# Sequence changes in a nanobody against an HTH marR-type protein from Chloroflexota

The target was an HTH marR-type domain-containing protein from Chloroflexota; proteins of this family are typically DNA-binding transcriptional regulators. The binder was a nanobody of 125 residues, numbered here sequentially along the chain. Every structure and every outcome below was computed, not measured, so all statements about binding are predictions.

Target sequence: MADASHIYNLLKEIFFLIDDGDRQLFSQYNLSVPRFYILWHLRNEPGISSRRLSELMICDKSNITRLSKGLESDGLVVRQPHETDGRALRLYLTERGERICREAFEAHQAYNDQRLTCYPGDAQEDLQQYLERLKDNLFTELYVNGVVTDV

Starting nanobody: QVQLVESGGGSVQAGGSLRLSCAASGTISSVHALGWFRQAPGKEREGVAALALTTGYLYYADSVKGRFTVSLDNAKNTVYLQMNSLKPEDTALYYCAAFSLRISFMRRTSAKIYWGQGTQVTVSA

Backbone model:
Amino acid sequence: MADASHIYNLLKEIFFLIDDGDRQLFSQYNLSVPRFYILWHLRNEPGISSRRLSELMICDKSNITRLSKGLESDGLVVRQPHETDGRALRLYLTERGERICREAFEAHQAYNDQRLTCYPGDAQEDLQQYLERLKDNLFTELYVNGVVTDV
Amino acid sequence: QVQLVESGGGSVQAGGSLRLSCAASGTISSVHALGWFRQAPGKEREGVAALALTTGYLYYADSVKGRFTVSLDNAKNTVYLQMNSLKPEDTALYYCAAFSLRISFMRRTSAKIYWGQGTQVTVSA
């Protein structure tokens, strides 16, 4: 029978290994993880406001301002006045920002594929199902169960 | 960005049945669970039922167990609430809700809940 303590430790160790690998990958593009995700959001939603971006990243506006100024200084982002709110800025990728974001995203996608090559495709499908079931159980325990069922 | 549209509400005599529908659209791949809530006049909104989308697990409030059934049509992204053996105390505005996981880059989790507009169910004695 599987040991729950061992499974718990494996999940923690896998998370940290994935996190460190991501950090190392994005550093090859002179990006931290938060800087990459700002570029990614701008690629998906050009002209997003700094307020909207802080909501998506779940961080305060001062952090978003500092990160976006750094990206602008590096030539990856431009900020433009908001057409209806004079205190708001719209954020756009530069051509260089778009290229770096695309390359980093594609490298990360390939890295994730490589990370799973220890499993053949049918085993990857099984792994996905097991992980989704565990994630669903943890999410519903934390955020759904107490809202619907009597405790 | 998830939009939920409820339908199927109405008036029915005690002991009757109704079937509510909730059509989901938008970024629904990020939704982990769909649920039904209700709010009677002068009362707080309460959870009625929920469906975990990945595993199909079902959650029901004790007050509706055995009378209400949740089901999902994946092809239409529509969740249903079949309400049987209705009682006057089931009278309420029924809301569909979608639950999404949010993870900040500071490694904290939370739930984003999207709400429908509600559909009225009225059960006469």
């Amino acid at each position: 029978m599987a040991d729950a303590s061992h499974i718990y430790n494996l999940l923690k160790e896998i998370f940290f290994l994935i996190d460190d690998g991501d950090r190392q990958l994005f550093s090859q593009y002179n990006l931290s993880v938060p800087r990459f995700y700002i570029l990614w959001h701008l690629r998906n939603e050009p002209g997003i406001s700094s307020r909207r971006l802080s909501e998506l990243m779940i961080c305060d506006k001062s952090n978003i301002t500092r990160l976006s100024k750094g990206l602008e200084s590096d030539g990856l982002v431009v900020r433009q006045p908001h057409e209806t709110d004079g205190r708001a800025l719209r954020l756009y990728l530069t051509e260089r920002g778009e290229r770096i974001c695309r390359e980093a995203f594609e490298a990360h996608q390939a890295y994730n594929d490589q990370r799973l090559t220890c499993y053949p495709g049918d085993a990857q499908e099984d792994l996905q199902q097991y992980l989704e079931r565990l994630k669903d159980n943890l999410f519903t325990e934390l955020y759904v169960n107490g809202v619907v069922t009597d405790v | 960005q998830v939009q939920l549209v409820e339908s199927g509400g109405g008036s029915v005599q005690a002991g009757g049945s109704l079937r509510l529908s909730c059509a989901a659209s938008g970024t629904i791949s990020s939704v982990h669970a769909l649920g039904w809530f209700r709010q009677a006049p002068g009362k707080e909104r309460e959870g009625v039922a929920a469906l975990a989308l990945t595993t199909g697990y079902l959650y029901y409030a004790d007050s509706v167990k055995g009378r209400f059934t949740v089901s999902l049509d994946n092809a239409k992204n529509t969740v249903y609430l079949q309400m049987n053996s209705l009682k006057p105390e089931d009278t309420a505005l029924y809301y569909c809700a979608a639950f999404s996981l949010r993870i900040s880059f500071m490694r904290r989790t939370s739930a984003k809940i999207y709400w429908g507009q509600g559909t009225q169910v009225t059960v006469s004695a």

In its modelled pose, the starting nanobody leaned mostly on its long CDR3. Binder R107 formed a salt bridge with target D19 and packed against F15, though it also sat near the like-charged R23. Binder F105 rested on P34 and C59, while R102 and S104 both met I58. F99, L101 and A111 lay against F139, a central nonpolar residue on a target helix, and T109 and S110 hydrogen-bonded to Y143. CDR1 supplied H32, against K135 and F139. CDR2 supplied T54 and T55 near D136, Y57 against R133, and Y59, which hydrogen-bonded to T140. The target surface was therefore mixed: a greasy strip bordered by charged residues.

1. The first candidate carried R107->H in CDR3. In the parent sequence, R107 held the salt bridge to target D19 and packed on F15. For binding, R107->H vs. the parent sequence was predicted to give the advantage to the parent, which was kept. The model did not place H107 reliably. Histidine is shorter than arginine and mostly uncharged at neutral pH, so a weaker pairing with D19 is a plausible reason.

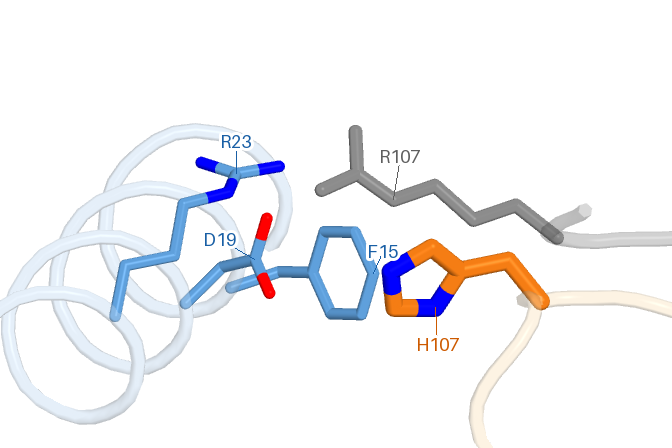
R107->H, with the old side chain in gray, the new one in orange and target residues F15, D19 and R23 in blue. The close-ups each come from a single predicted structure, whose polar contacts are dashed; a bond that most other predictions lack is treated as absent in the text.

2. This candidate carried R102->K, also in CDR3, where R102 lay against target I58. Introduced into this binder, R102->K was predicted to be a setback for binding, and the parent sequence stayed in place. K102 had no dependable position in the model. Both residues are positively charged, so charge alone apparently did not satisfy this site.

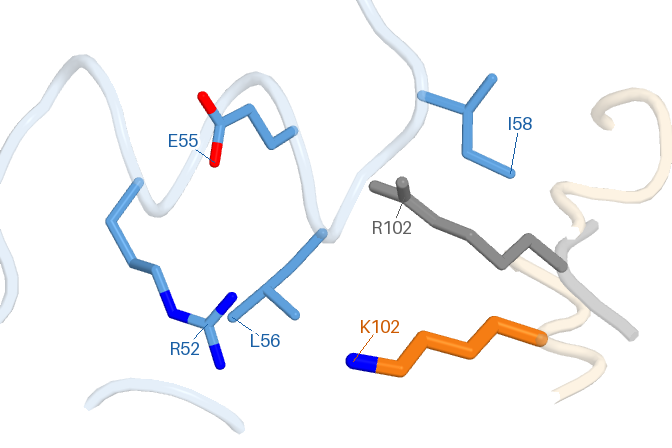
R102->K, with target residues R52, E55, L56 and I58.

3. The next candidate carried A52->T in CDR2. A52 was small and made only marginal contact with target D136 and T140. With A52->T made, binding was predicted to be poorer, so the parent sequence was retained. T52 could not be placed with confidence, and the contacts do not explain the result.

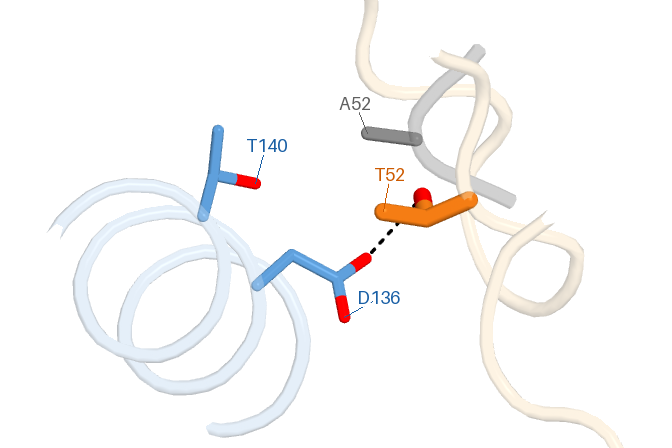
A52->T, with target residues D136 and T140.

4. Two changes came together here: H32->Y in CDR1 and Y57->F in CDR2. H32 had packed on target K135 and F139, and Y57 on R133. Under this pair, the affinity of the binder was predicted to move upward, and the candidate became the new parent sequence. Y32 kept both packing contacts and added a hydrogen bond to D136. F57 reached R133, D136, N137 and T140. The whole pose shifted: A50 gained contact with V144, while F37 lost V147 and T109 lost its contacts with Y143. Broader aromatic contact may have helped, but the two changes cannot be credited separately.

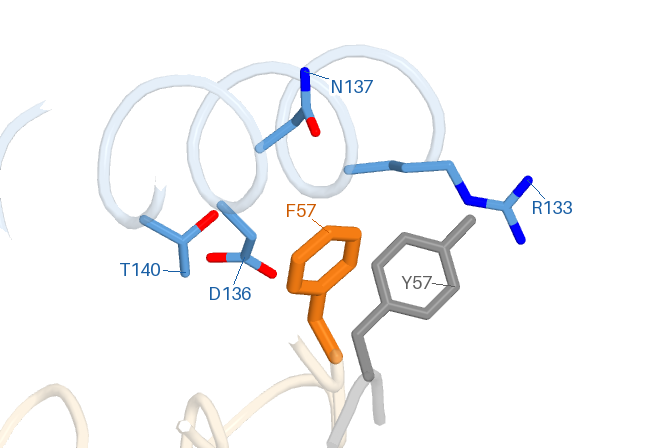
Y57->F, with target residues R133, D136, N137 and T140.

5. This candidate combined Y32->F with F105->Y, removing a hydroxyl in CDR1 and adding one in CDR3. Y32 touched K135 and F139 and hydrogen-bonded to D136; F105 sat among P34, Y37 and M57. Between this pair and the parent sequence, the predicted binding advantage went to the parent by a large margin, and it was kept. Neither new side chain was placed reliably. F32 cannot make the side-chain hydrogen bond to D136, which may have contributed, but the effects were not separated.

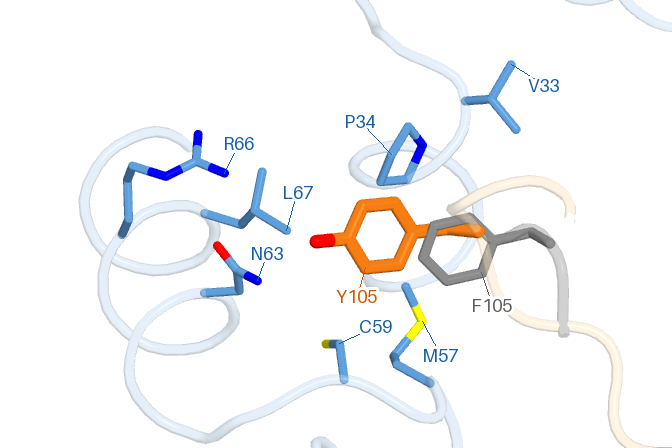
F105->Y, with target residues V33, P34, M57, C59, N63, R66 and L67.

6. Here the change was S104->R in CDR3. The S104 side chain hydrogen-bonded to the backbone of target M57, and the residue packed on I58. S104->R was predicted to be a setback for binding, and the parent sequence was carried on. R104 still met I58 but hydrogen-bonded to the backbone of L56 instead, and F57 lost its contact with N137. A long, charged side chain was probably a poor substitute for a small polar one here.

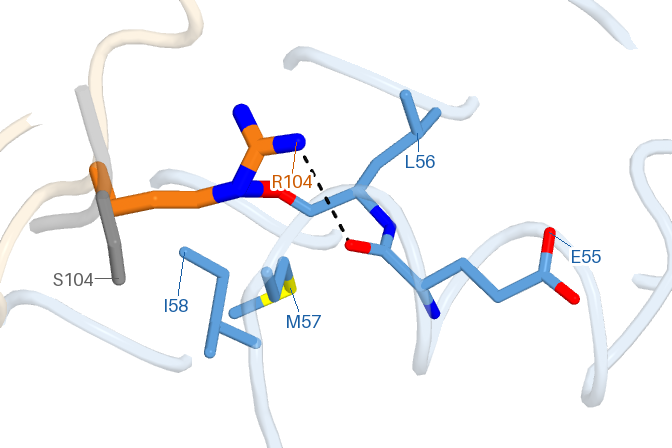
S104->R, with target residues E55, L56, M57 and I58.

7. Three changes were combined: Y32->F, F57->G and L101->I. Y32 met K135, F139 and D136; F57 spread over R133, D136, N137 and T140; L101 packed on F139. With all three made, binding was predicted to be much poorer, and the parent sequence was kept. None of the new residues had a trustworthy placement. Glycine has no side chain with which to replace phenylalanine's contacts, a likely part of the loss, though the share of each change is unknown.

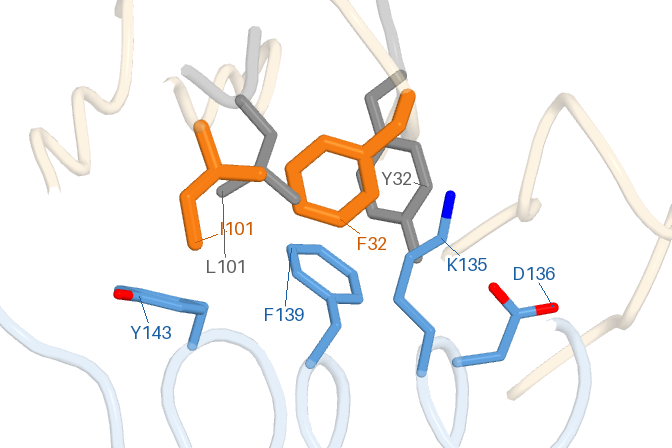
Y32->F and L101->I, with target residues K135, D136, F139 and Y143.

8. This candidate joined T55->N in CDR2 to L101->V in CDR3. T55 packed on target E132 and D136 and hydrogen-bonded to D136; L101 lay on F139. Under the pair, affinity was predicted to move sharply downward, leaving the parent sequence unchanged. Neither replacement was positioned with confidence. Valine is smaller than leucine and may have covered F139 less well, but asparagine could equally have been responsible.

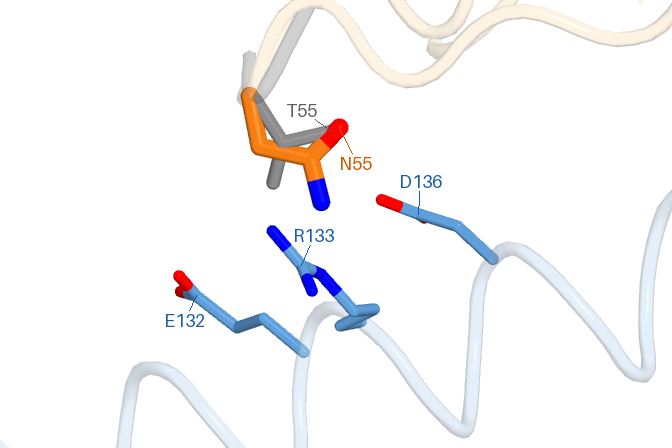
T55->N, with the variant laid onto the earlier design's pose and target residues E132, R133 and D136 shown.

9. A single change, Y32->W, tested a larger aromatic residue in CDR1. Y32 packed on K135 and F139 and hydrogen-bonded to D136. Set against the parent sequence, Y32->W was predicted to bind far less well, and the parent was kept. W32 had no reliable pose. Since tryptophan is aromatic too, ring character alone was evidently not enough; its greater bulk may have been a poor fit.

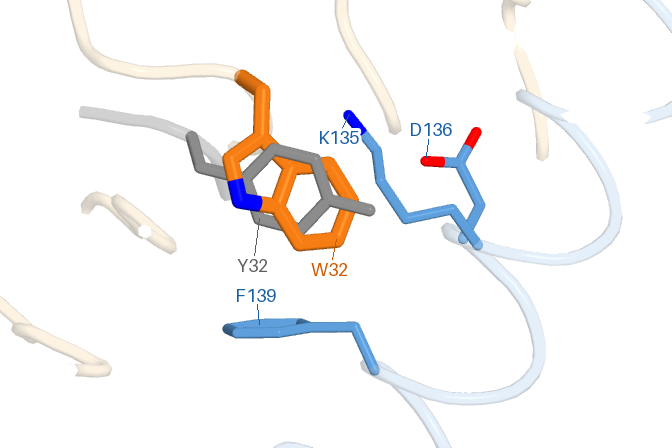
Y32->W, with target residues K135, D136 and F139.

10. Next came I28->T in CDR1 together with F105->G in CDR3. I28 had no consistent contact with the target, whereas F105 packed on P34, Y37 and M57. Introduced together, they were predicted to be a setback for binding, so the parent sequence remained. T28 also made no consistent contact, and G105 only grazed V33 and Y37. The lost nonpolar side chain at 105 is the likelier cause, though the pair was not split.

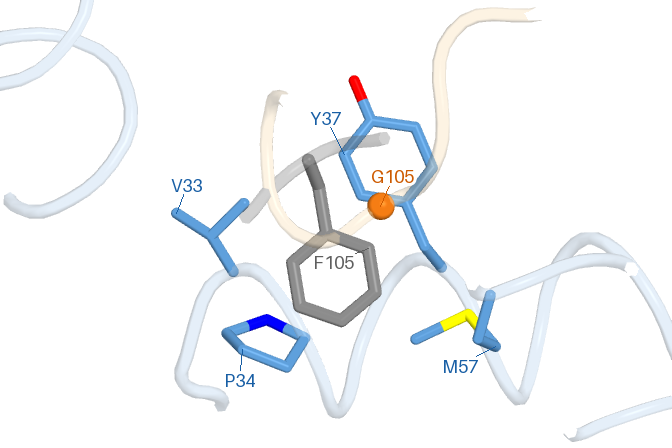
F105->G, with target residues V33, P34, Y37 and M57.

11. This candidate carried Y59->F, L101->P and F105->S. Y59 packed on T140, V144 and N145 and hydrogen-bonded to N145; L101 met F139; F105 met P34, Y37 and M57. With these changes, binding was predicted to be much poorer, and the parent sequence was kept. No new residue was placed dependably. F59 lacks the hydroxyl needed for the side-chain hydrogen bond, and S105 is small and polar beside nonpolar neighbors; either could have contributed.

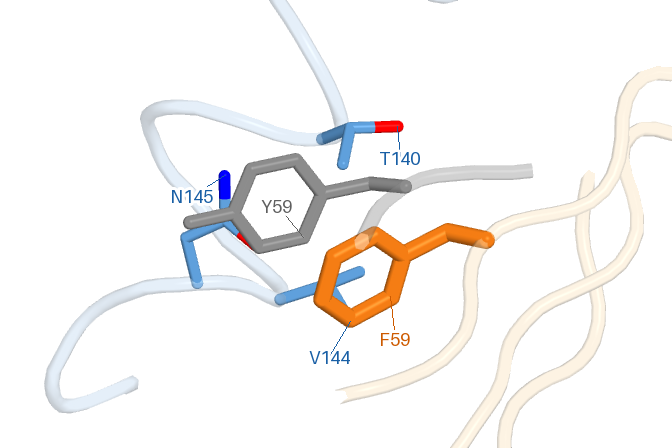
Y59->F, with target residues T140, V144 and N145.

12. The single change was A111->V in CDR3, where A111 packed on target Y143. Under A111->V, the affinity of the binder was predicted to move upward, and the candidate became the parent sequence. V111 touched both F139 and Y143, although A33 lost its own contact with F139. The larger nonpolar side chain probably covered more of this greasy patch.

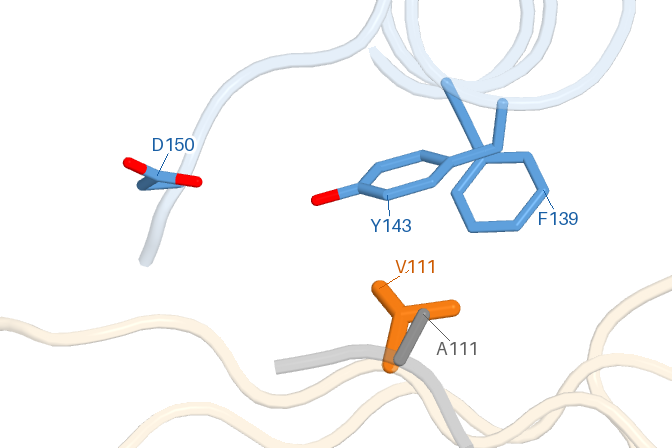
A111->V, with target residues F139, Y143 and D150.

13. I103->T, in CDR3, replaced a residue that had no consistent contact with the target. I103->T vs. the parent sequence was predicted to be a tie for binding, and the parent was kept. T103 made no consistent contact either, which fits the absence of an effect.

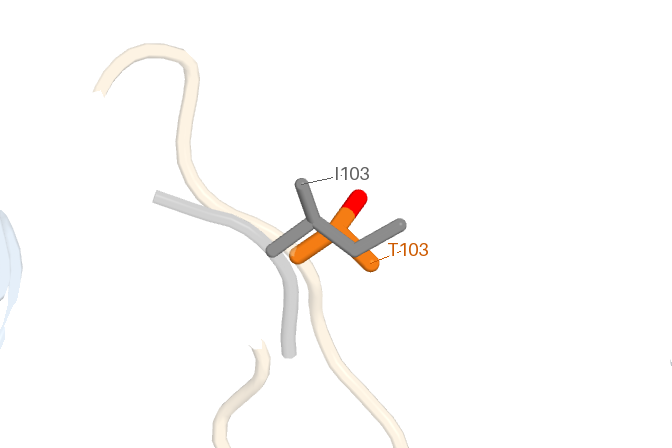
I103->T, with no target residue close enough to be drawn.

14. Three changes were made at once: Y32->R, F57->V and S104->F. Y32 held K135, F139 and D136; F57 covered R133, D136, N137 and T140; S104 hydrogen-bonded to the backbone of M57 and packed on I58. Together they were predicted to be a severe setback for binding, and the parent sequence stood. None of the three had a confident placement. R32 would bring positive charge close to K135, a plausible penalty, but the changes were not tested apart.

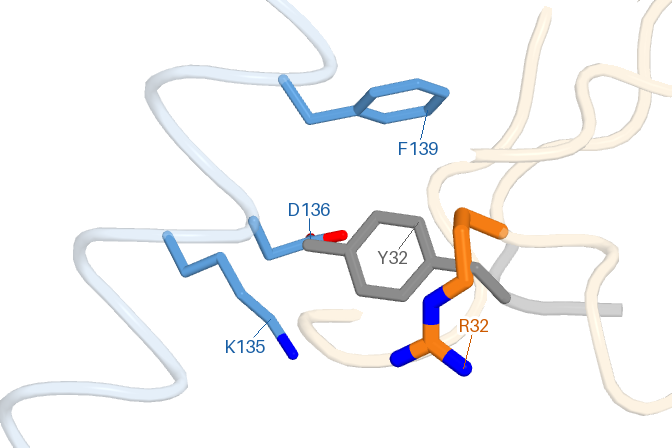
Y32->R, with target residues K135, D136 and F139.

15. This candidate combined T54->K in CDR2 with F105->P and R108->K in CDR3. T54 and R108 had no consistent target contact, while F105 now packed on V33 and Y37. With the three changes made, binding was predicted to be better, and the candidate became the parent sequence. K54 still lacked a steady contact, P105 met Y37 and M57, and K108 packed on I58. Proline is nonpolar, so it could preserve the greasy contact at 105, but the gain cannot be assigned to any one change.

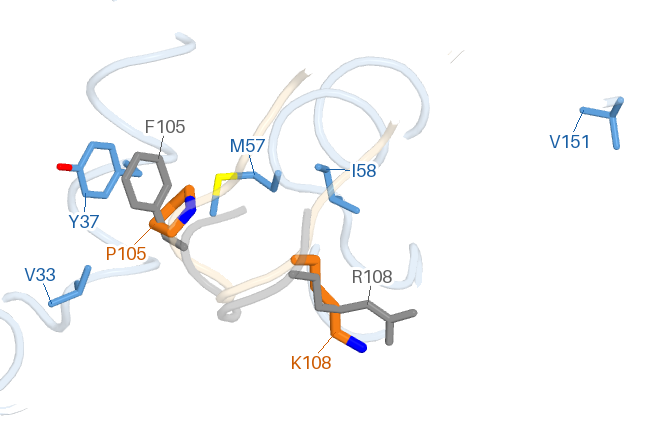
F105->P and R108->K, with target residues V33, Y37, M57, I58 and V151.

16. F57->L was tested alone in CDR2, where F57 touched R133, D136, N137 and T140. Under F57->L, affinity was predicted to move downward, and the parent sequence was kept. L57 held on to R133 and D136 but lost N137 and T140. New contacts from K54 to E132 and from T55 to D136 did not make up the difference. The aromatic ring was probably the better fit for this broad, mixed surface.

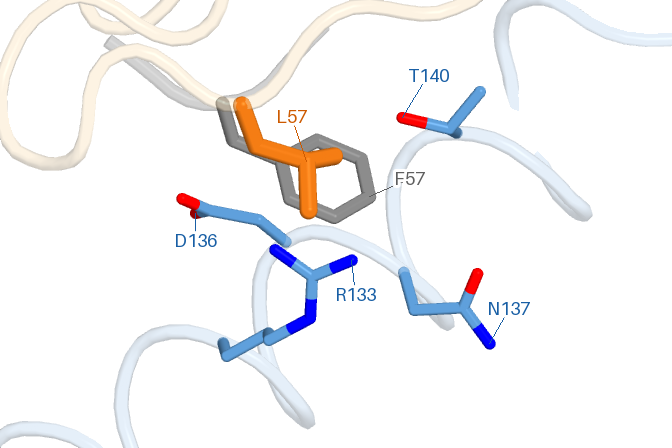
F57->L, with target residues R133, D136, N137 and T140.

17. I28->T in CDR1 was paired with A52->T in CDR2. I28 had no consistent target contact, and A52 packed on D136. Compared with the parent sequence, the pair was predicted to bind about equally well, so the parent was kept. T28 remained without contact, while T52 packed on D136 and hydrogen-bonded to it. That extra bond brought no visible gain. A52->T had looked unfavorable in the starting nanobody, so its effect may depend on the surrounding sequence and pose.

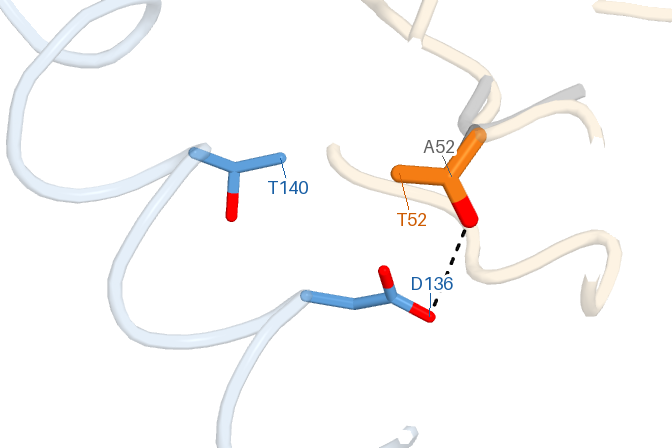
A52->T, with target residues D136 and T140.

18. The last candidate carried F99->S and S110->I, both in CDR3. F99 packed on F139, Y143 and V144, and S110 on I58. Introduced together, they were predicted to be a setback for binding, and the parent sequence was not replaced. S99 kept only F139, while I110 still met I58. The small polar serine probably gave up useful nonpolar contact, though a contribution from I110 cannot be excluded.

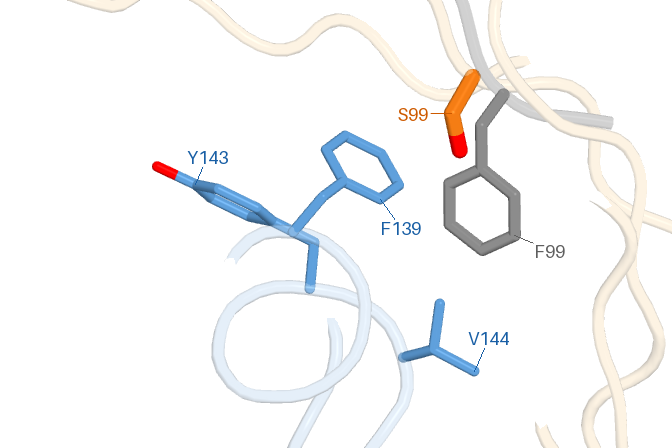
F99->S, with target residues F139, Y143 and V144.

The best design overall was therefore the candidate from paragraph 15. It carried H32->Y, T54->K, Y57->F, F105->P, R108->K and A111->V relative to the start, and was predicted to bind far better than the starting nanobody. Confidence in its modelled interface was moderate.

Final nanobody: QVQLVESGGGSVQAGGSLRLSCAASGTISSVYALGWFRQAPGKEREGVAALALKTGFLYYADSVKGRFTVSLDNAKNTVYLQMNSLKPEDTALYYCAAFSLRISPMRKTSVKIYWGQGTQVTVSA

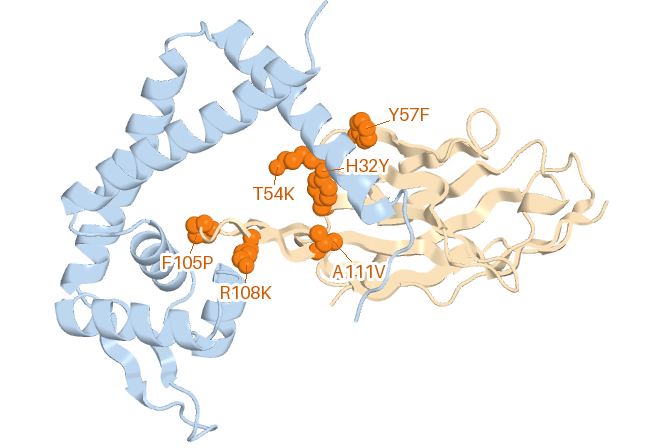
The whole final complex, with the target in pale blue, the binder in pale orange and the side chains that differ from the start as orange spheres.

**What this target wants from a binder**

The predictions favor a nonpolar CDR3 core over target F139, Y143 and V144. F99, L101 and V111 fill that role, and V111 has the clearest support because it was tested alone. Every replacement of L101 appeared in a poor combination, so keeping leucine is sensible but unproven. Position 105 seems to want a nonpolar side chain near Y37 and M57: proline appeared in a better combination, while glycine and serine appeared in worse ones.

Around the edge, the predictions favor polar and charged residues matched to their partners. R107 suits D19, and R102 was preferred to lysine beside E55, L56 and I58. S104 suits the backbone of M57, where arginine did worse. In CDR1, Y32 combines packing on K135 and F139 with a hydrogen bond to D136; tryptophan was much worse there, and phenylalanine and arginine appeared only in poor combinations. In CDR2, F57 is favored over leucine across R133, D136, N137 and T140, while T55 and Y59 offer hydrogen bonds to D136 and N145 and are best left alone until tested singly.

What to avoid, on these predictions, is shrinking the nonpolar contacts, swapping R107 or R102 for superficially similar residues, or enlarging S104 or Y32. Positions without steady contact, such as I103, appear more tolerant, but changes there offer little reason to expect a gain.